# Side-chain swaps in an antibody against acyl carrier protein

Our target is acyl carrier protein from a Betaproteobacteria bacterium: MDTLTTVQQLIAAEAELKPEDLAPGRPLEELGVDSLSVLMVAFKIEDTFGVKMPEDRVPLRTLQDIADLVDRLVAEQSANRSSTK

We start from this antibody Fv, with each chain numbered sequentially: VH: DVQLQESGPSLVKPSQTLSLTCSVTGDSVTSNLWSWIRKFPGNRLEYMGYVEYDGSTKYNPSLKSRISITRDTSKNQYYLDLNSVTTEDTATYYCANQPGRYWGQGTLVTVSA VL: DIVLTQSPATLSVTPGNSVSLSCRASQSVRFALHWYQQKSHESPRLLIKAATSRASGIPSRFSGSGSGTDFTLSINSVETEDFGMYFCQQLRISPLTFGGGTKLEIK

The two are predicted to dock like this:
């Protein structure tokens, strides 16, 4: 399952919405997803994808923004994680 | 490096307004979800409310008629005003961000005649 | 309001041993639960985010598990620096609420 679909399912579950109702380019607050829900999903993504999400703020507005960030972090932190310690 | 520090009076009389300041360094007061939390005697924690990126606020419904959270971008500070206090408002007050990563040191406020 | 019941209220442990702290919610909060540590004269420190995700800088001996109504914070091989208070917080249903805490103390 690709990143966008996985993130869509996580947000839909947290917000109690159908995944198909989460248009990737629309601001999440227009779709009824508040900042707390986004924050909780961002932290759940850490377990799902094995990455560390930013912890200082969560200014992510769309589903596509979140998926793009996750893809970048998977690429960057997987390479760096192999040499942790 | 983000640091938060609470400031304000340590003693407030019943029926007055409790006013606290949180000074933020290392981040902008408009770039995070900034909150107030208090810890009562006996270790009970209560989430009071927070201010969103656009300046709108979310308050604990039990405090909604008495609480105001505001911010000042020129001073990089945000504020708590709690109206009509009673002795039951005696607590240690913390400022923090919503992810819970950054906390101030806490300030004890006693409400006593 | 969602009540978070933490047990035990006090947990005595010899350093080097492992412990589990419980947090039970009065209704489901799915995964929207944080764990904090608060030592004497310090501010709360975020340990675990969203039930299972360790915060940056938190040693791997700390782990979180659970979802829905039952949550556990586990500390493998407790160190002397780990003694203090532990709180859970739910972030799913307004108003946001905290548990009553568990005191971890030396046996």
């Amino acid at each position: 399952m690709d990143t966008l679909t996985t993130v869509q399912q996580l947000i839909a579950a947290e917000a109690e919405l159908k995944p198909e109702d989460l248009a990737p380019g629309r601001p999440l607050e227009e779709l009824g997803v508040d900042s707390l829900s986004v924050l909780m999903v961002a932290f759940k993504i850490e377990d799902t994808f094995g990455v560390k999400m930013p912890e200082d703020r969560v200014p992510l507005r769309t589903l596509q923004d979140i998926a793009d960030l996750v893809d970048r972090l998977v690429a960057e932190q997987s390479a760096n994680r192999s040499s942790t310690k | 490096d983000v640091q938060l520090q609470e400031s304000g009076p340590s003693l407030v009389k019943p029926s007055q307004t409790l006013s606290l300041t949180c000074s933020v360094t290392g981040d902008s007061v408009t770039s995070n979800l900034w909150s107030w939390i208090r810890k009562f005697p006996g270790n009970r924690l209560e989430y009071m409310g927070y201010v969103e990126y656009d300046g709108s606020t979310k308050y604990n419904p039990s405090l909604k008629s008495r609480i105001s959270i505001t911010r000042d971008t020129s001073k990089n500070q945000y504020y708590l005003d709690l109206n009509s206090v009673t002795t039951e408002d005696t607590a240690t007050y913390y400022c923090a961000n919503q992810p819970g990563r950054y906390w101030g040191q806490g300030t004890l406020v006693t409400v006593s005649a | 309001d969602i009540v978070l019941t933490q047990s035990p209220a006090t947990l005595s442990v010899t350093p080097g041993n492992s412990v589990s702290l419980s947090c039970r919610a009065s209704q489901s909060v799915r995964f929207a639960l944080h764990w904090y540590q608060q030592k004497s004269h310090e501010s709360p420190r975020l340990l675990i985010k969203a039930a299972t995700s360790r915060a940056s800088g938190i040693p791997s001996r700390f782990s979180g598990s659970g979802s829905g109504t039952d949550f556990t914070l586990s500390i493998n091989s407790v160190e002397t620096e780990d003694f203090g208070m532990y709180f859970c917080q739910q972030l799913r249903i307004s108003p946001l609420t905290f548990g009553g805490g568990t005191k971890l103390e030396i046996k």

Every structure, and every gain, loss or tie in binding, is a computational estimate rather than a measurement.

## Heavy S31Y + light S53H

On this prediction, heavy S31Y + light S53H would make binding far weaker. At the start, heavy Ser31 only grazes target Arg57, while light Ser53 hydrogen-bonds to target Glu46. Two rings may crowd spaces that suit serine, but the candidate has no reliable binding pose, so we cannot tell.

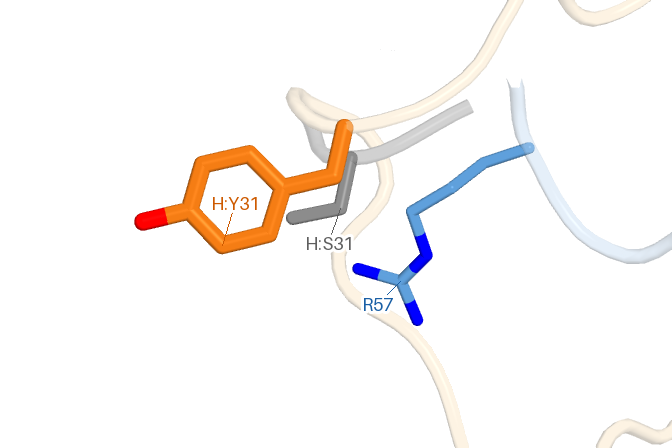
Heavy S31Y is laid onto the earlier pose beside target Arg57, with the old side chain gray, the new one orange and the target blue. Dashes in these pictures mark polar contacts in a single prediction; the text counts only contacts that most of the models share.

## Heavy Y53W + N97R

After heavy Y53W + N97R, the predicted affinity is far lower. Both original residues hydrogen-bond to the target's backbone, heavy Tyr53 at Val58 and heavy Asn97 at Asp56. Such bonds need precise spacing, which larger side chains could upset, though the new complex is too uncertain to show it.

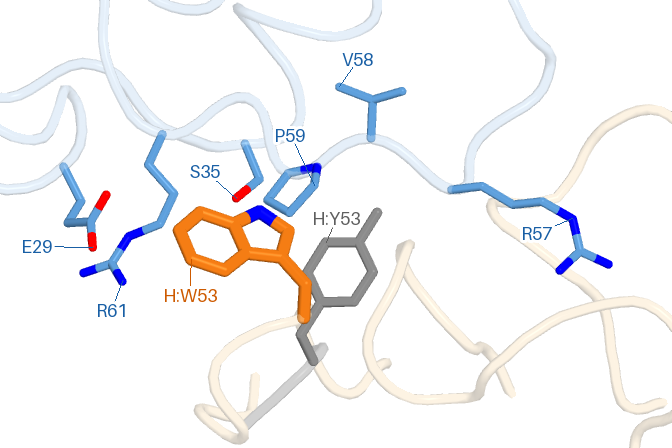
Heavy Y53W appears with target Glu29, Ser35, Arg57, Val58, Pro59 and Arg61.

## Heavy L33I + P99A + light S53K + A55Y

Benchmarked against the start, heavy L33I + P99A + light S53K + A55Y ranks higher for predicted binding. Heavy residue 33 moves its packing from target Ser35 to Val58, and heavy residue 99 from target Leu39 to Arg57.

Light Lys53 replaces serine's hydrogen bond with salt bridges to target Glu46 and Asp47, a natural match for that acidic patch. Light Tyr55 rests against target Glu55, which alanine hardly reached, and hydrogen-bonds to its backbone. We cannot separate these contributions, and all four swaps carry forward.

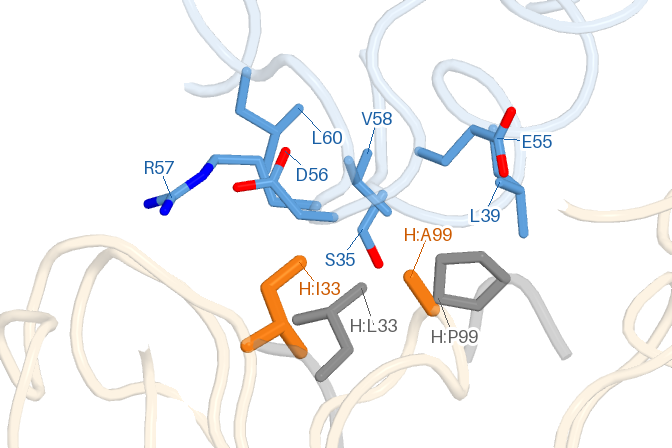
Heavy P99A + L33I appears among target residues including Ser35, Leu39, Arg57 and Val58.

## Heavy Y102S + light R92Q

Heavy Y102S + light R92Q is predicted to make binding far weaker than in the best design so far. Heavy Tyr102 lies against target Asp56, whereas light Arg92 now only skims target Glu14 and Met40. That makes the lost ring the likelier cause, although we have no dependable pose to check.

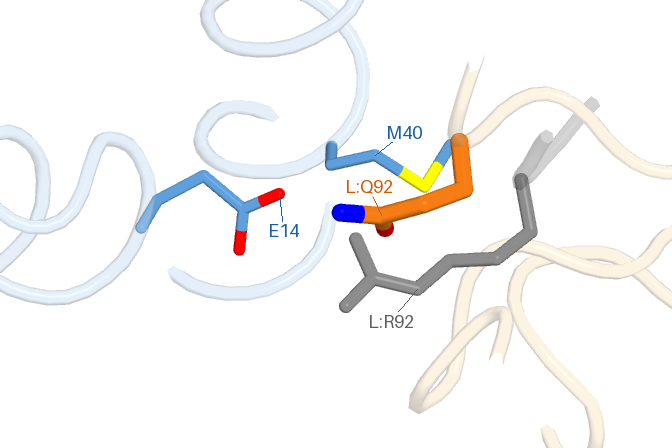
Light R92Q is shown with target Glu14 and Met40.

## Heavy A99V + light K53R

After heavy A99V + light K53R, the computed affinity is higher. Heavy Val99, in CDR-H3, keeps alanine's contact with target Arg57, and its branched side chain also reaches target Leu39 and Asp56.

Light Arg53, in CDR-L2, preserves both salt bridges while adding packing and a backbone hydrogen bond to target Phe43. Arginine's broad, flat tip can serve several partners at once. Either swap could explain the gain, and we keep both.

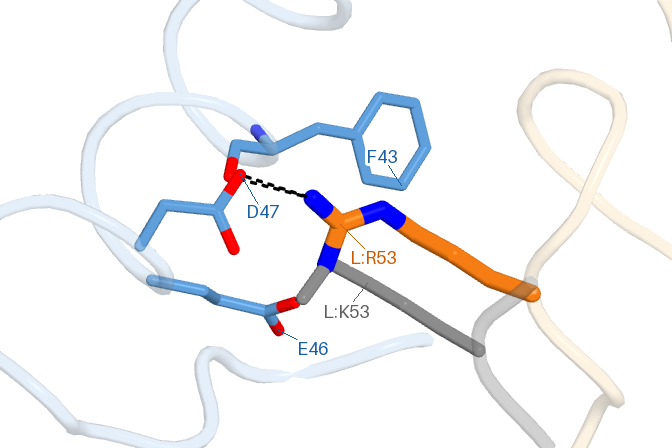
Light K53R is shown with target Phe43, Glu46 and Asp47.

## Heavy R101L + light R92G

Against the best design so far, heavy R101L + light R92G ranks higher for modelled binding. Heavy Arg101 touches target Asp56 without forming a salt bridge, and leucine preserves that packing. Light residue 92 has no stable target contact before or after, but its neighbor, light Leu91, now meets target Leu39. Perhaps glycine lets the loop settle, or perhaps shedding unused charges helps. Both swaps stay.

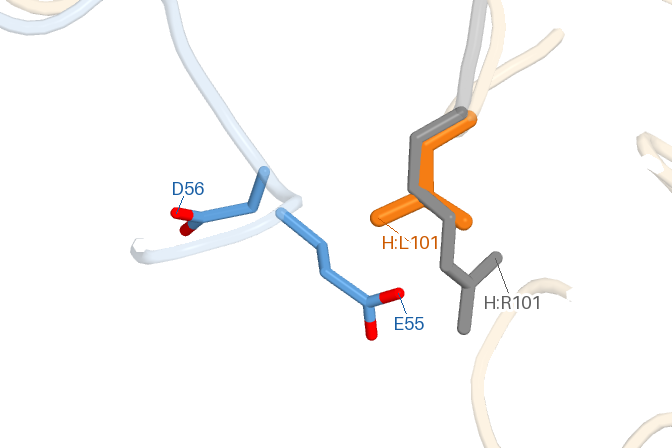
Heavy R101L appears beside target Glu55 and Asp56.

## Heavy Y102D + light S56A

On this prediction, heavy Y102D + light S56A would weaken binding greatly. Heavy Tyr102 now both touches and hydrogen-bonds to target Asp56, and light Ser56 bonds to target Glu55 through backbone and side chain. No trustworthy pose emerges, but aspartate could repel target Asp56, and alanine lacks serine's bonding hydroxyl.

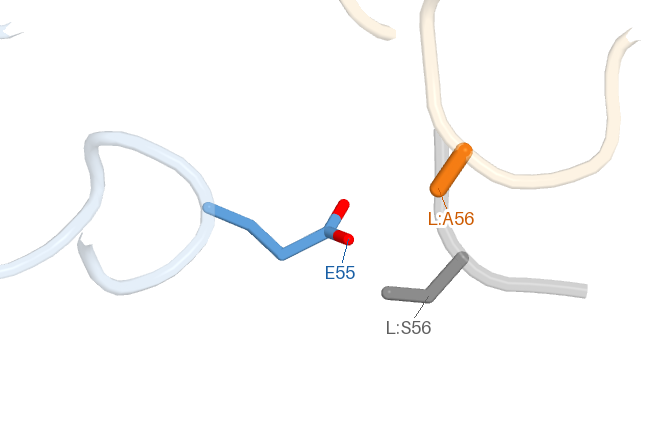
Light S56A appears beside target Glu55.

## Heavy E52S + Y53E

With heavy E52S + Y53E, the expected affinity is far lower. Shortening heavy Glu52 costs its hydrogen bond to target Ser35. Heavy Glu53 finds no lasting partner, where tyrosine held the backbone of target Val58 and leaned on target Leu60. The light chain also loses a backbone hydrogen bond with target Glu55 and packing with target Leu39, suggesting that the disturbance spreads beyond CDR-H2.

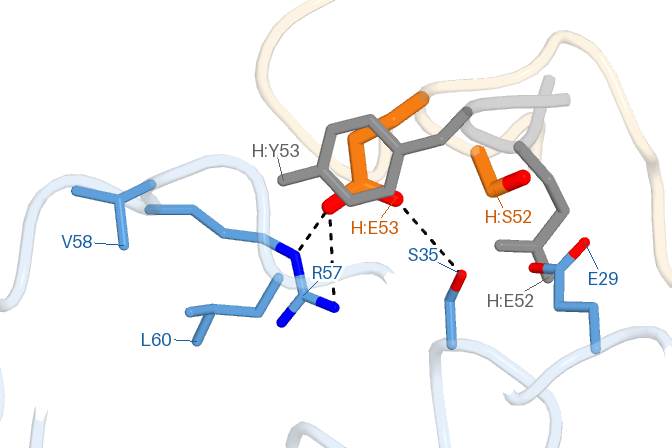
Heavy E52S + Y53E appears with target Glu29, Ser35, Arg57, Val58 and Leu60.

## Heavy D27E + Y50L + Y53N + light R53W

Compared with the best design so far, heavy D27E + Y50L + Y53N + light R53W ranks far lower for predicted binding. Tryptophan cannot reproduce light Arg53's salt bridges to target Glu46 and Asp47. The heavy swaps also alter the partner of target Arg57, a ring near target Leu36 and the ring against target Leu60. The lost positive charge is a plausible cause, but with four swaps and no credible pose, that remains a guess.

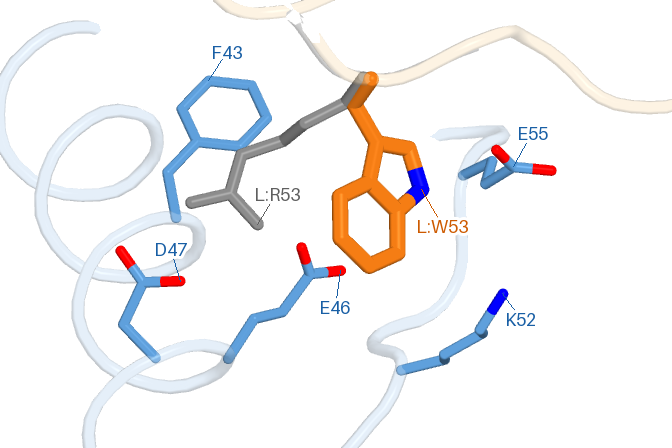
Light R53W is laid onto the earlier pose near target Phe43, Glu46, Asp47, Lys52 and Glu55.

## Heavy Q98E + light L91A

Heavy Q98E + light L91A would, as modelled, make binding far weaker. Heavy Gln98 hydrogen-bonds to target Ser35, and light Leu91 covers target Leu39. The candidate cannot be placed confidently, but adding a charge beside this largely nonpolar helix face while trimming a hydrophobic contact could be costly.

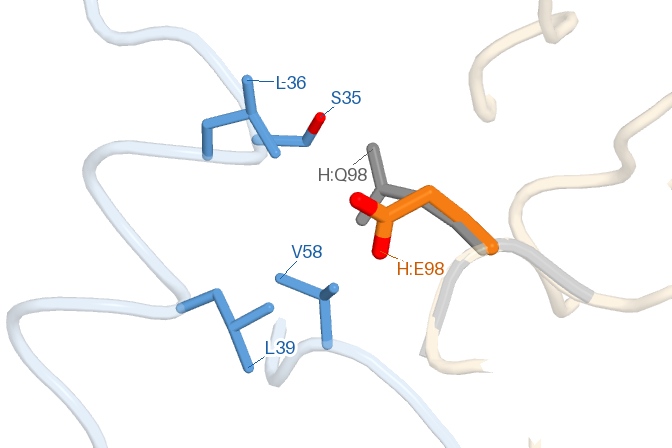
Heavy Q98E is laid onto the earlier pose near target Ser35, Leu36, Leu39 and Val58.

## Heavy D27N + Y102N

After heavy D27N + Y102N, the predicted affinity drops sharply. Neutral asparagine can replace neither heavy Asp27's salt bridge to target Arg57 nor the broad ring that heavy Tyr102 sets against target Asp56. Either loss might matter, and the pose is again unresolved.

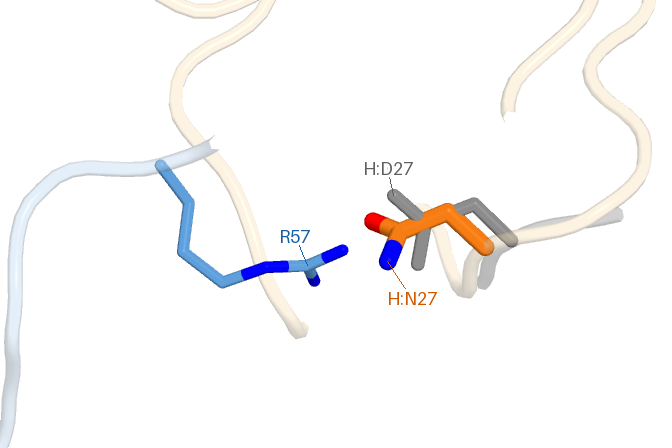
Heavy D27N is laid onto the earlier pose beside target Arg57.

## Light A32V + A50S

Benchmarked against the best design so far, light A32V + A50S ranks lower for computed binding. Light residue 32 still touches target Met40, and light residue 50 still touches target Phe43, so the contacts don't explain the decline. Valine may be too bulky here, or serine too polar.

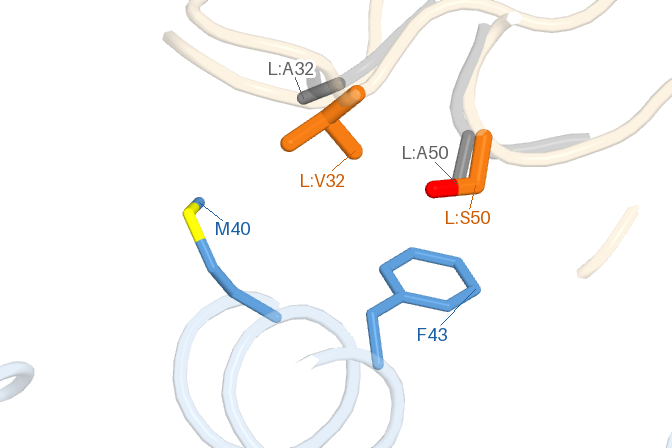
Light A32V + A50S appears with target Met40 and Phe43.

## Heavy Y50W + light Y55R

On this prediction, heavy Y50W + light Y55R would make binding stronger. Heavy Tyr50 scarcely reaches target Ser35 and Leu36, but the larger tryptophan settles against that leucine. Light Arg55 gives up tyrosine's packing and only brushes target Glu55, though its charge may suit the acidic surroundings. The new hydrophobic contact is a tempting explanation, but the swaps arrive together, and together they carry forward.

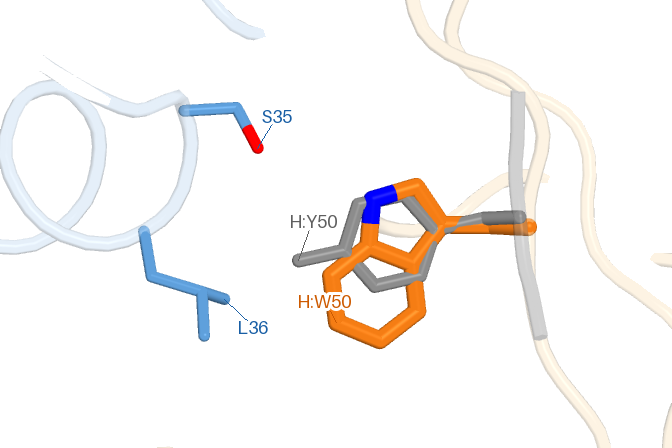
Heavy Y50W is shown with target Ser35 and Leu36.

## Heavy N97V + L101Y

After heavy N97V + L101Y, the modelled affinity is far lower. Valine cannot make heavy Asn97's hydrogen bond to the backbone of target Asp56. Heavy Tyr101 does gain a hydrogen bond and packing with target Glu55. Elsewhere, however, heavy Tyr53 loses its bond to target Val58 and its contact with target Leu60, and heavy Glu52 approaches the like-charged target Glu29. A wider rearrangement seems to outweigh the local gain.

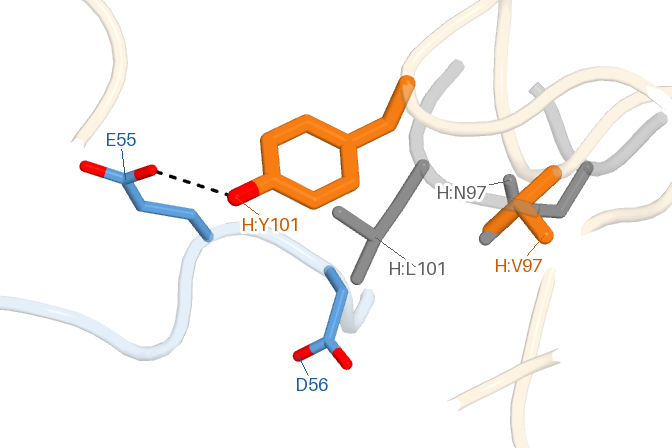
Heavy N97V + L101Y appears with target Glu55 and Asp56.

## Heavy Y53N + T57P

Against the best design so far, heavy Y53N + T57P ranks about equally for predicted binding. Heavy Asn53 lets go of target Val58 and Leu60, while heavy residue 57 has no steady partner either way. New contacts may compensate: heavy Asn32 with target Arg57, heavy Tyr102 bonding to target Asp56, and light Leu91 with target Met40. Neither swap is kept.

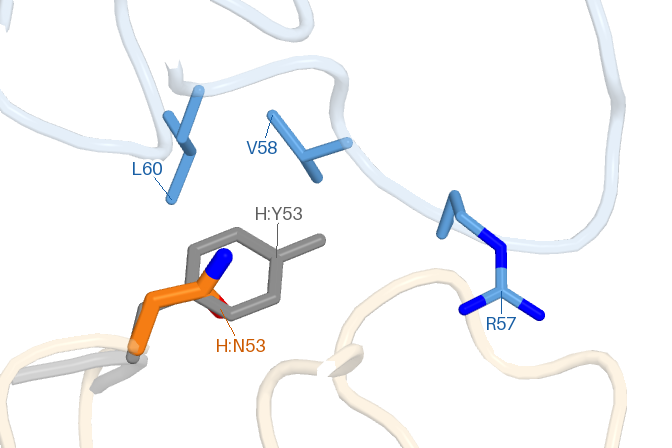
Heavy Y53N is shown with target Arg57, Val58 and Leu60.

## Heavy D54T + T57P

Heavy D54T + T57P is predicted to leave binding about the same. Heavy Asp54 hardly meets target Glu29, whereas neutral threonine touches it and forms a hydrogen bond. Heavy Pro57 again finds no partner. The chemistry looks better, so the contacts don't account for the tie, and we leave these swaps behind.

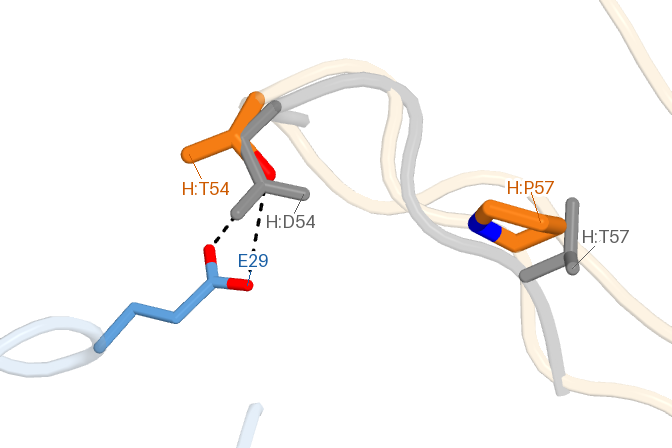
Heavy D54T + T57P is shown with target Glu29.

## Heavy L33I + Y50W + P99V + R101L + light S53R + A55R + R92G

These accumulated swaps give the overall best design, reached with heavy Y50W + light Y55R. Its predicted binding is far better than the start's, and its interface is confidently modelled.

Here is its sequence: VH: DVQLQESGPSLVKPSQTLSLTCSVTGDSVTSNIWSWIRKFPGNRLEYMGWVEYDGSTKYNPSLKSRISITRDTSKNQYYLDLNSVTTEDTATYYCANQVGLYWGQGTLVTVSA VL: DIVLTQSPATLSVTPGNSVSLSCRASQSVRFALHWYQQKSHESPRLLIKAATRRRSGIPSRFSGSGSGTDFTLSINSVETEDFGMYFCQQLGISPLTFGGGTKLEIK

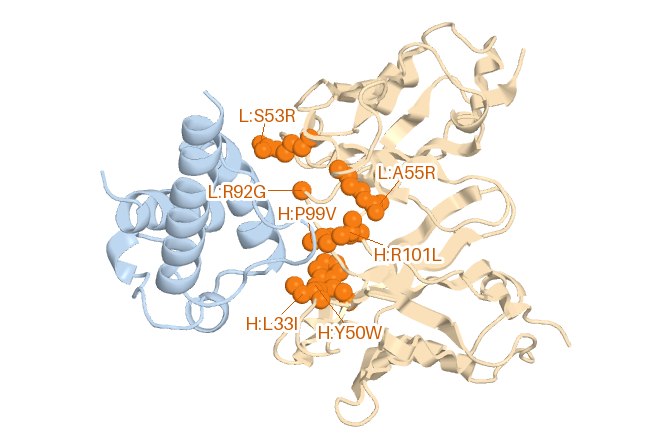
The whole final complex shows the target in pale blue, the binder in pale orange and the changed side chains as orange spheres.

So what does this target want? Remembering that no swap is tested alone, we see the predictions favor hydrophobic cover for its helical face: heavy Trp50 and light Leu96 on target Leu36, heavy Val99 and light Leu91 on target Leu39, and light Phe31 with the small light Ala32 and Ala50 around target Met40 and Phe43.

They also favor paired charges: light Arg53 with target Glu46 and Asp47, light Lys49 with target Glu55, and heavy Asp27 with target Arg57. Along the target's loop from Glu55 to Val58, they favor hydrogen bonds from light Ser56 and heavy Asn97, with packing from heavy Ile33, Leu101 and Tyr102. Polar heavy Glu52 and Gln98 hold target Ser35.

The predictions disfavor candidates that replace heavy Tyr102 with a small polar residue, put acids at heavy 53 or 98, or set a ring at light 53. They are more forgiving of glycine at light 92, asparagine at heavy 53 and threonine at heavy 54.